# Substitutions in a minibinder against Parabacteroides structural protein P5

The target is structural protein P5 from Parabacteroides, possibly a single domain of it.

Target sequence: MAKQPRGIRNNNPGNIRNSERNDWNGEVSKADKKDQAFEEFKTMADGVRAMMLLLQKYQRSYNLHTVKELVERWAPRNENNTAAYVRTVCKEMQMPECCGLDLTDKGTMCALVDAMCYVENGVHIDMADIEAGWEKM

Starting binder sequence: DSEEAQLFYFELVMFLRNYVDDVPALDAALRAAARLPTSAEATAYLRERFPDQYEAFLRDLAQ

This is the structural model for those sequences.
Amino acid sequence: MAKQPRGIRNNNPGNIRNSERNDWNGEVSKADKKDQAFEEFKTMADGVRAMMLLLQKYQRSYNLHTVKELVERWAPRNENNTAAYVRTVCKEMQMPECCGLDLTDKGTMCALVDAMCYVENGVHIDMADIEAGWEKM
Amino acid sequence: DSEEAQLFYFELVMFLRNYVDDVPALDAALRAAARLPTSAEATAYLRERFPDQYEAFLRDLAQ
Repeated sequence: MAKQPRGIRNNNPGNIRNSERNDWNGEVSKADKKDQAFEEFKTMADGVRAMMLLLQKYQRSYNLHTVKELVERWAPRNENNTAAYVRTVCKEMQMPECCGLDLTDKGTMCALVDAMCYVENGVHIDMADIEAGWEKM
Repeated sequence: DSEEAQLFYFELVMFLRNYVDDVPALDAALRAAARLPTSAEATAYLRERFPDQYEAFLRDLAQ
């Protein structure tokens, strides 16, 4: 396939949608954006950071702790087969879907992001970029 | 609605999200597909709506 997946070419591996209320550090300026529906970041690490901040917000603000809970919030049923998403993430992480995750732990967050990005993009992103996203928080 | 059909449909949806440029048309089609009772019917609907991307998806799976 000559064309990259959307999340990879946008440096937005979580496929975060544009929002009128969100200003993300590291996002491409409004004048330079080419995708009307999805965010675009200057670097992959910037896109990973945004993903990690959202996931920590879900855990902290909405009391969501398991892979199932976090993924259901990330990719609601009405546009996705959320059960298949959850199963694939759990398979990639080698964890039960009801296992609580501590997203203040770097290893746990990086593993979750790696698995979710694989589901989102069909390819794994470089772990160095994932770790760089963590360091930018 | 077999596990195989569900996985195939899910992978197709993720592929279309990655490669269909017309996001409003994609989102409308995904909502319509989600209302169909089986994964096989939803897949057939998406094949009709995005035949070129469906063929590209099949090529991607063959790798």

None of these binders has been made or assayed; all structures and outcomes are computed predictions.

## Candidate 1: F10→Y

In the binder's first helix, F10 rests against target N81, A84, Y85 and V119. What does adding a hydroxyl to its ring do?

Prediction: The candidate ranks worse than the parent sequence, meaning the best design so far, which is kept until something outperforms it. No reliable bound arrangement emerges. The partly nonpolar patch may suit a longer, more polar side chain poorly.

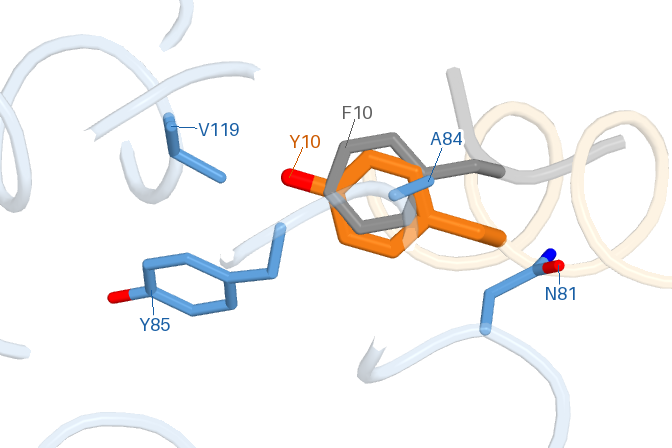
F10→Y beside target N81, A84, Y85 and V119, with the old side chain gray, the new one orange and target residues blue. In every panel, a dashed line is a polar contact in that particular model; only those that persist from model to model count as bonds in the text.

## Candidate 2: Q6→D

Binder Q6, in helix 1, only grazes target N81 and R87. How does a short, acidic side chain fare near that arginine?

Prediction: Binding is predicted to be reduced, and the binder's placement becomes uncertain. Aspartate could pair with an arginine in principle, but may be too short here.

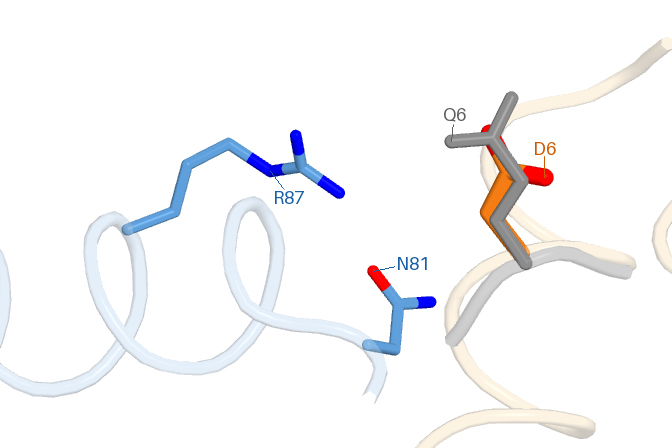
Q6→D with target N81 and R87.

## Candidate 3: D27→H

From helix 2, binder D27 forms a salt bridge with target R17. Can histidine take its place?

Prediction: This candidate underperforms in silico and yields no dependable model of the complex. Histidine offers no negative charge, so loss of the salt bridge is the likely cost.

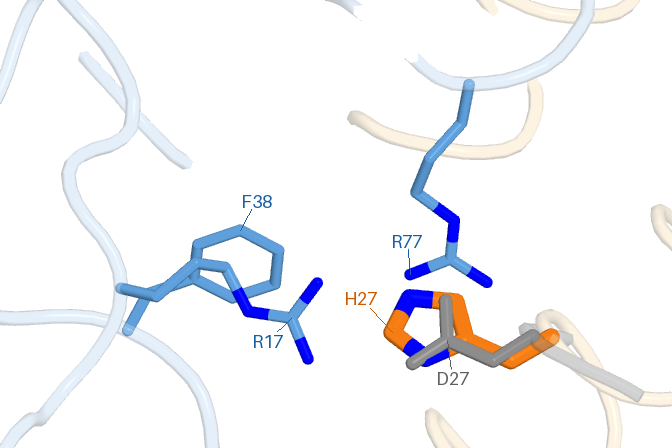
D27→H near target R17, F38 and R77.

## Candidate 4: V23→Q

Binder V23, also in helix 2, sits against target A37 and F38. What follows if it becomes longer and polar?

Prediction: It ranks worse, with the binding geometry unresolved. Alanine and phenylalanine present a nonpolar surface, which probably suits compact valine better than an amide needing hydrogen-bond partners.

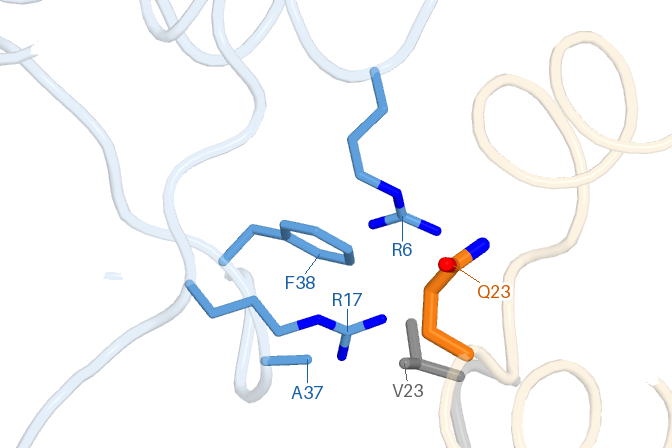
V23→Q laid onto the parent's pose, with target R6, R17, A37 and F38.

## Candidate 5: N18→Q

Binder N18, in helix 1, touches target P5. Its backbone hydrogen-bonds to target R6 and R9, and its side chain to the backbone of target E120. Does one extra methylene matter?

Prediction: Modelled binding is reduced, and no trustworthy pose remains. Glutamine keeps the amide but extends it, plausibly overshooting the target backbone that asparagine reaches.

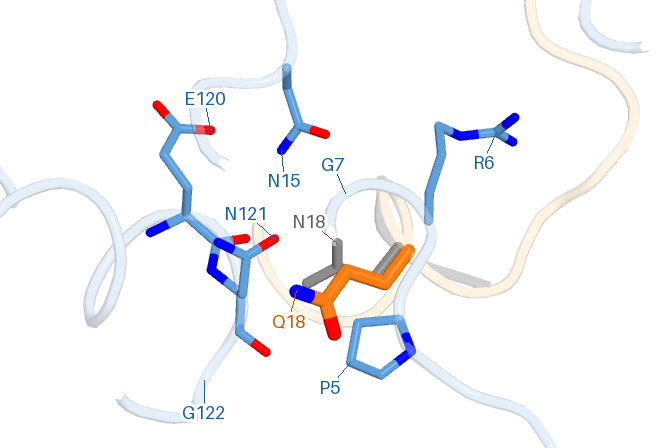
N18→Q superimposed on the parent's pose, among target residues including P5, R6 and E120.

## Candidate 6: Y19→D

At the end of helix 1, binder Y19 lies along target M1, K3, Q4 and P5. With a lysine nearby, how does an acid compare with the ring?

Prediction: Aspartate ranks worse, and the binder cannot be placed with confidence. Any attraction to the lysine apparently fails to replace tyrosine's broad packing surface.

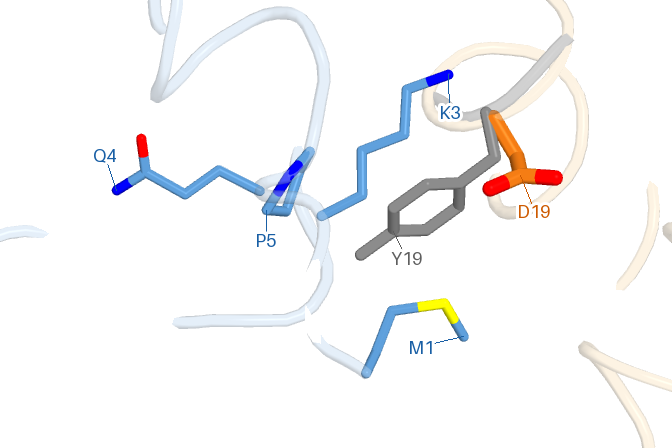
Y19→D overlaid on the parent's pose, beside target M1, K3, Q4 and P5.

## Candidate 7: N18→Y and V23→R

Binder N18 bonds to the backbone of target E120, while binder V23 meets target A37 and F38. What if both grow much larger?

Prediction: The pair underperforms in silico, without a well-defined complex. Tyrosine may crowd the asparagine's site, and arginine brings charge to a nonpolar patch, but their effects cannot be separated.

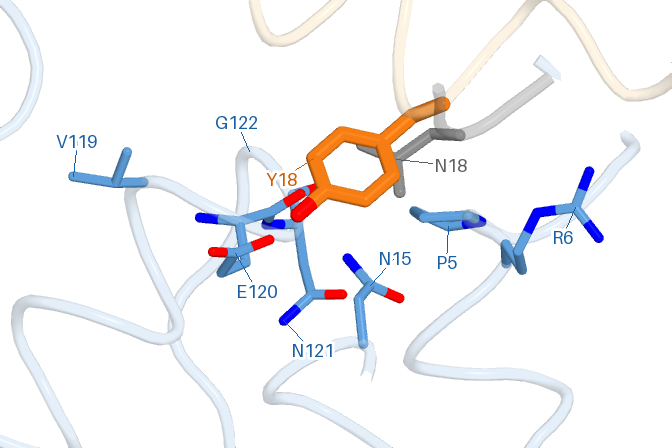
N18→Y laid onto the parent's pose, with target residues including P5, R6, N15 and E120.

## Candidate 8: A42→K

Binder A42, in helix 3, has no consistent contact with the target. Does a lysine there make a difference?

Prediction: The candidate ranks far better and becomes the parent sequence. K42 makes no lasting contact either. Elsewhere, binder M14 loses its packing against target V119, and binder R17 its salt bridge to target E79. The contacts do not explain this gain.

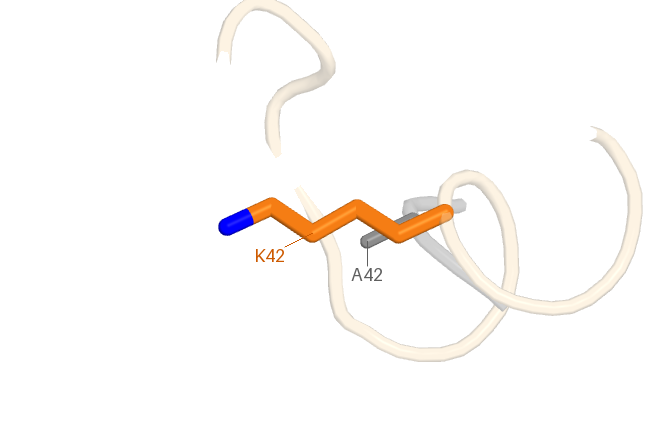
A42→K, with no target residue close enough to draw.

## Candidate 9: F10→Y and R17→K

Binder F10 covers target N81, A84, Y85 and V119. Along the same helix, binder R17 bonds through its backbone to target R6 and sits near the like charge of target R17. How do tyrosine and lysine fare together?

Prediction: Computed binding is greatly reduced. Y10 keeps target N81 and A84 but loses Y85 and V119, while K17 retains the backbone bond and adds a hydrogen bond to target N78. The lost packing is a plausible cause, since F10→Y also underperforms alone, though lysine may contribute.

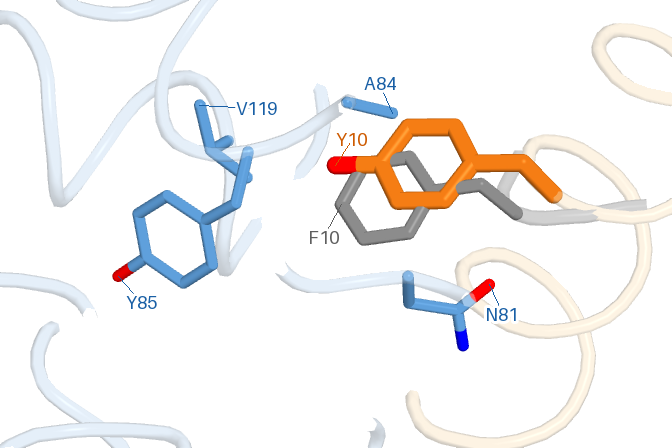
F10→Y with target N81, A84, Y85 and V119.

## Candidate 10: R17→Y

Binder R17 still faces target R17, one positive charge beside another. What happens with a neutral aromatic side chain on the binder's side?

Prediction: This ranks better, and Y17 joins K42 in the parent sequence. The tyrosine keeps the backbone bond to target R6, hydrogen-bonds to target R17 and leans on target F38, although binder D21 loses its salt bridge to target R9. Relief of repulsion and the added packing probably account for the gain.

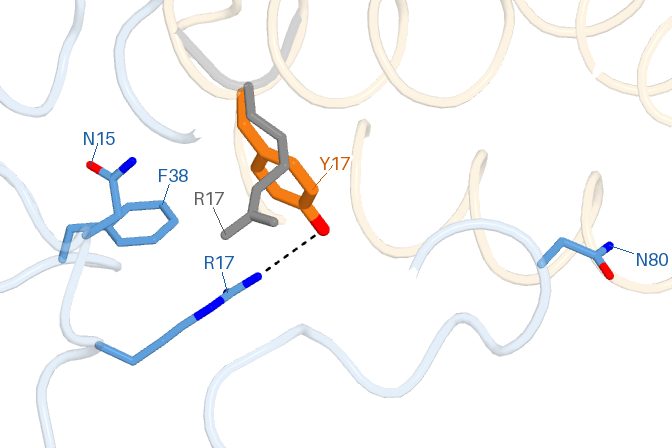
Binder R17→Y among target N15, R17, F38 and N80.

## Candidate 11: Y19→D

In this parent sequence, binder Y19 lies against target K3, Q4 and P5. How does aspartate do with K42 and Y17 present in the binder?

Prediction: It ranks far worse, again lacking a reliable pose. A loss in both backgrounds suggests that packing along this stretch of the target matters.

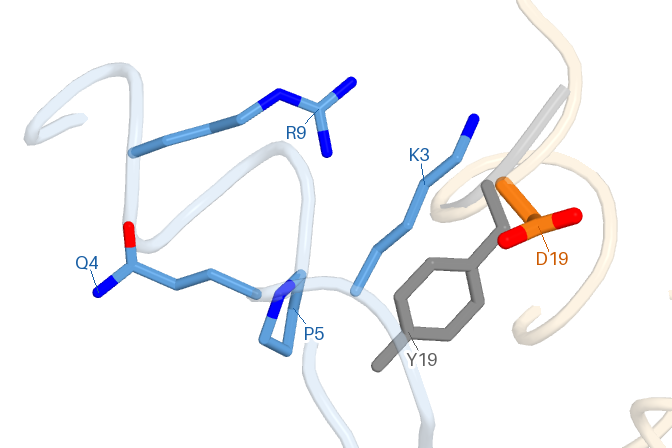
Y19→D beside target K3, Q4, P5 and R9.

## Candidate 12: M14→K and D27→Q

Binder M14, in helix 1, touches target E120, and binder D27 pairs with target R17. What comes of adding a charge at one site and removing one at the other?

Prediction: The combination underperforms in silico. K14 forms a salt bridge with target E120 and contacts target Y85, but Q27 only brushes target R17. Binder Y17 loses its hydrogen bond to that arginine, while binder Y19 gains a backbone bond to target K3. The new salt bridge may not repay the old one, though neither substitution is isolated.

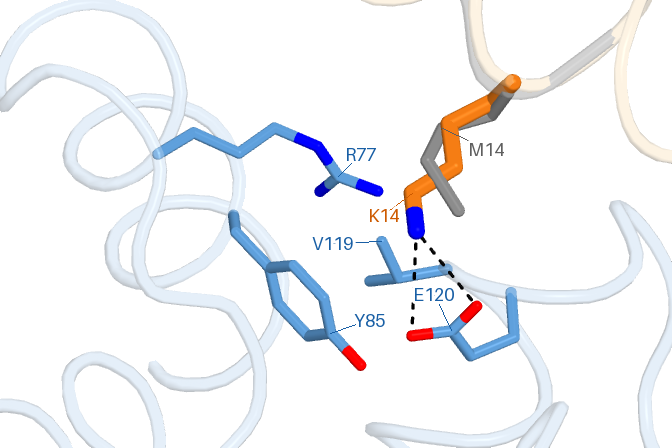
M14→K with target R77, Y85, V119 and E120.

## Candidate 13: K42→Q

Binder K42 now makes glancing contact with target N80. Does its positive charge matter?

Prediction: Expected binding is essentially unchanged, so K42 stays. Q42 has no persistent target contact, and binder E3 gains packing against target R87. The earlier benefit at position 42 therefore seems not to require a charge.

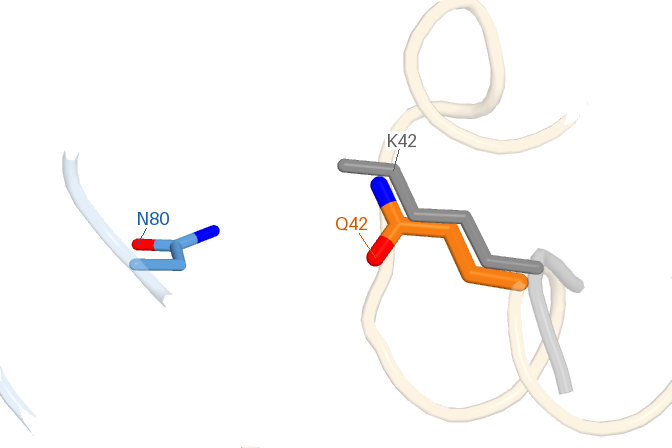
K42→Q near target N80.

## Candidate 14: V13→I and Y19→W

In helix 1, binder V13 scarcely reaches target N81, while binder Y19 spans target K3, Q4 and P5. What does extra bulk of a similar kind do at each?

Prediction: The candidate ranks about level, and neither substitution is kept. I13 skims target N80, and W19 covers the same residues as tyrosine. Either aromatic ring appears able to supply this packing.

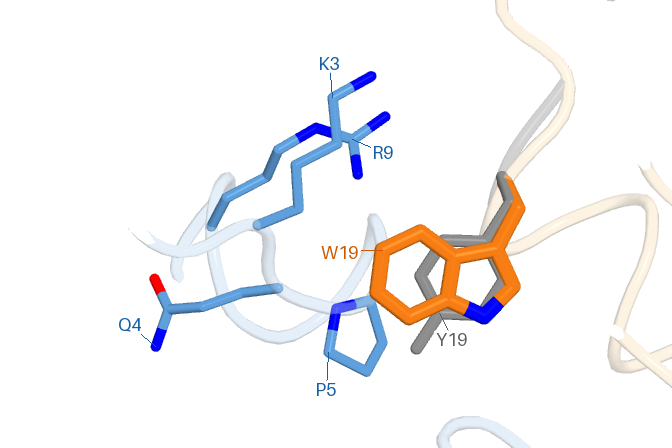
Y19→W alongside target K3, Q4, P5 and R9.

## Candidate 15: F10→L and L30→V

Binder F10 contacts target N81, A84, Y85 and V119, whereas binder L30, in helix 2, has no regular target partner. What if both shrink but stay nonpolar?

Prediction: Binding is predicted to improve, and both substitutions enter the parent sequence. L10 keeps phenylalanine's partners, and V30 still has none. Binder E3 gains packing against target R87, and binder M14 against target Y85 and V119, while binder Y17 loses its hydrogen bond to target R17. Leucine may let helix 1 settle more closely, but V30 could also contribute.

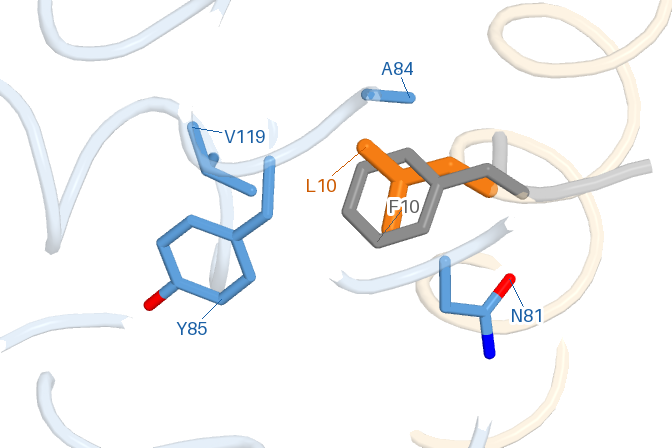
F10→L against target N81, A84, Y85 and V119.

## Candidate 16: Y19→M and V23→Y

Binder Y19 lines target K3, Q4 and P5 and now hydrogen-bonds to that lysine's backbone. Binder V23 abuts target A37 and F38. What results when one position gives up a ring and the other acquires one?

Prediction: This candidate underperforms by a wide margin in silico, leaving no credible bound structure. Methionine lacks tyrosine's flat face and hydroxyl, and a ring may be too large at position 23. Either or both could be responsible.

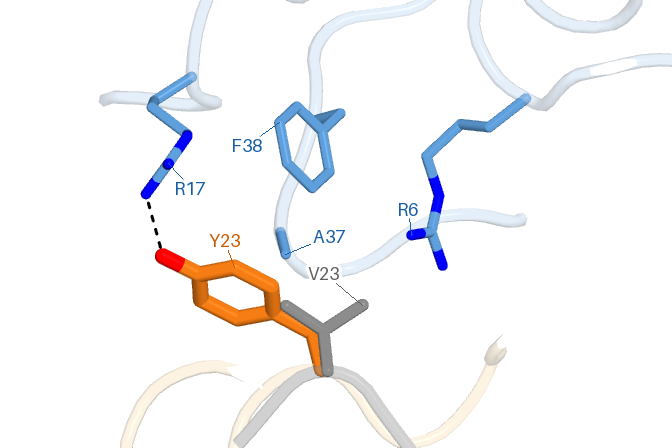
V23→Y with target R6, R17, A37 and F38.

## Candidate 17: E3→K and Y17→Q

Binder E3, early in helix 1, lies against target R87 and forms a salt bridge with it. Binder Y17 touches target F38 and bonds through its backbone to target R6. What is the effect of reversing the charge and replacing the ring?

Prediction: Modelled binding is about unchanged, and the parent sequence stands. Binder K3 still rests on target R87, without the salt bridge, and Q17 preserves both of tyrosine's contacts. Unless opposing effects cancel, neither that bridge nor the ring seems essential.

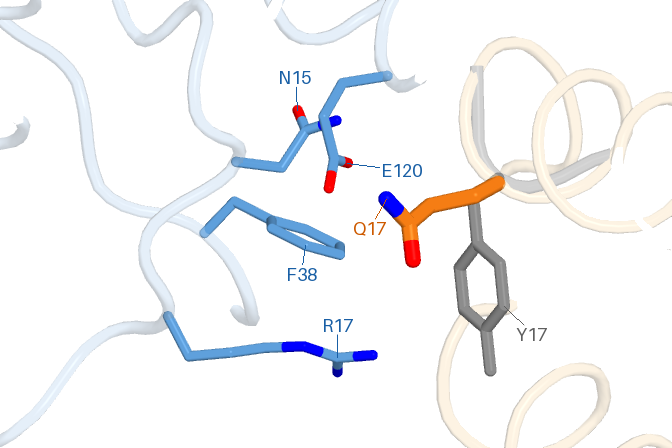
Binder Y17→Q among target N15, R17, F38 and E120.

## The resulting design

Candidate 15 is the best overall. It carries F10→L, R17→Y, L30→V and A42→K, and ranks far better than the starting binder.

Final binder sequence: DSEEAQLFYLELVMFLYNYVDDVPALDAAVRAAARLPTSAEKTAYLRERFPDQYEAFLRDLAQ

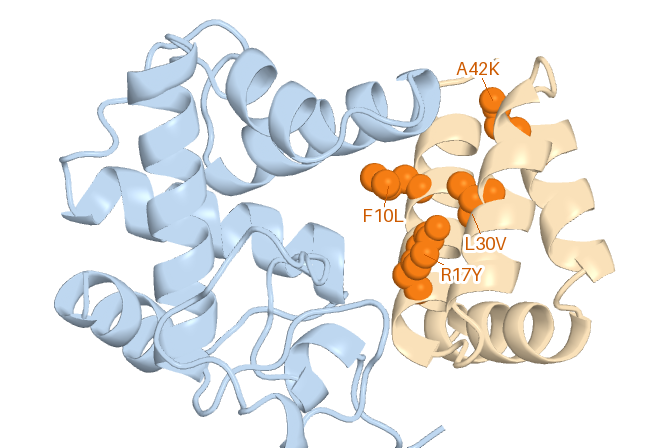
The whole final complex, with the target pale blue, the binder pale orange and side chains that differ from the start as orange spheres.

## What does this target want from a binder?

The predictions favor an interface carried by helix 1, the following loop and the start of helix 2. On helix 1, they favor nonpolar side chains at binder positions 10 and 14, here leucine and methionine, against target Y85 and V119. Position 17 appears to prefer a neutral residue that reaches target F38 without repelling target R17. Position 18 suits asparagine, which bonds to the backbone of target E120, and position 19 an aromatic ring along target K3, Q4 and P5.

In the loop, the backbone of binder V20 bonds to target R6, and binder D21 pairs with target K3, though neither position is varied. On helix 2, the predictions favor a small nonpolar residue at 23 for target A37 and F38, and an acid at 27 for target R17. At binder position 42, lysine or glutamine appears preferable to alanine, for reasons the contacts leave open.

The predictions argue against aspartate at binder positions 6 and 19, tyrosine at 10, positive charge at 17, larger side chains at 18 and 23, and removing the negative charge at 27.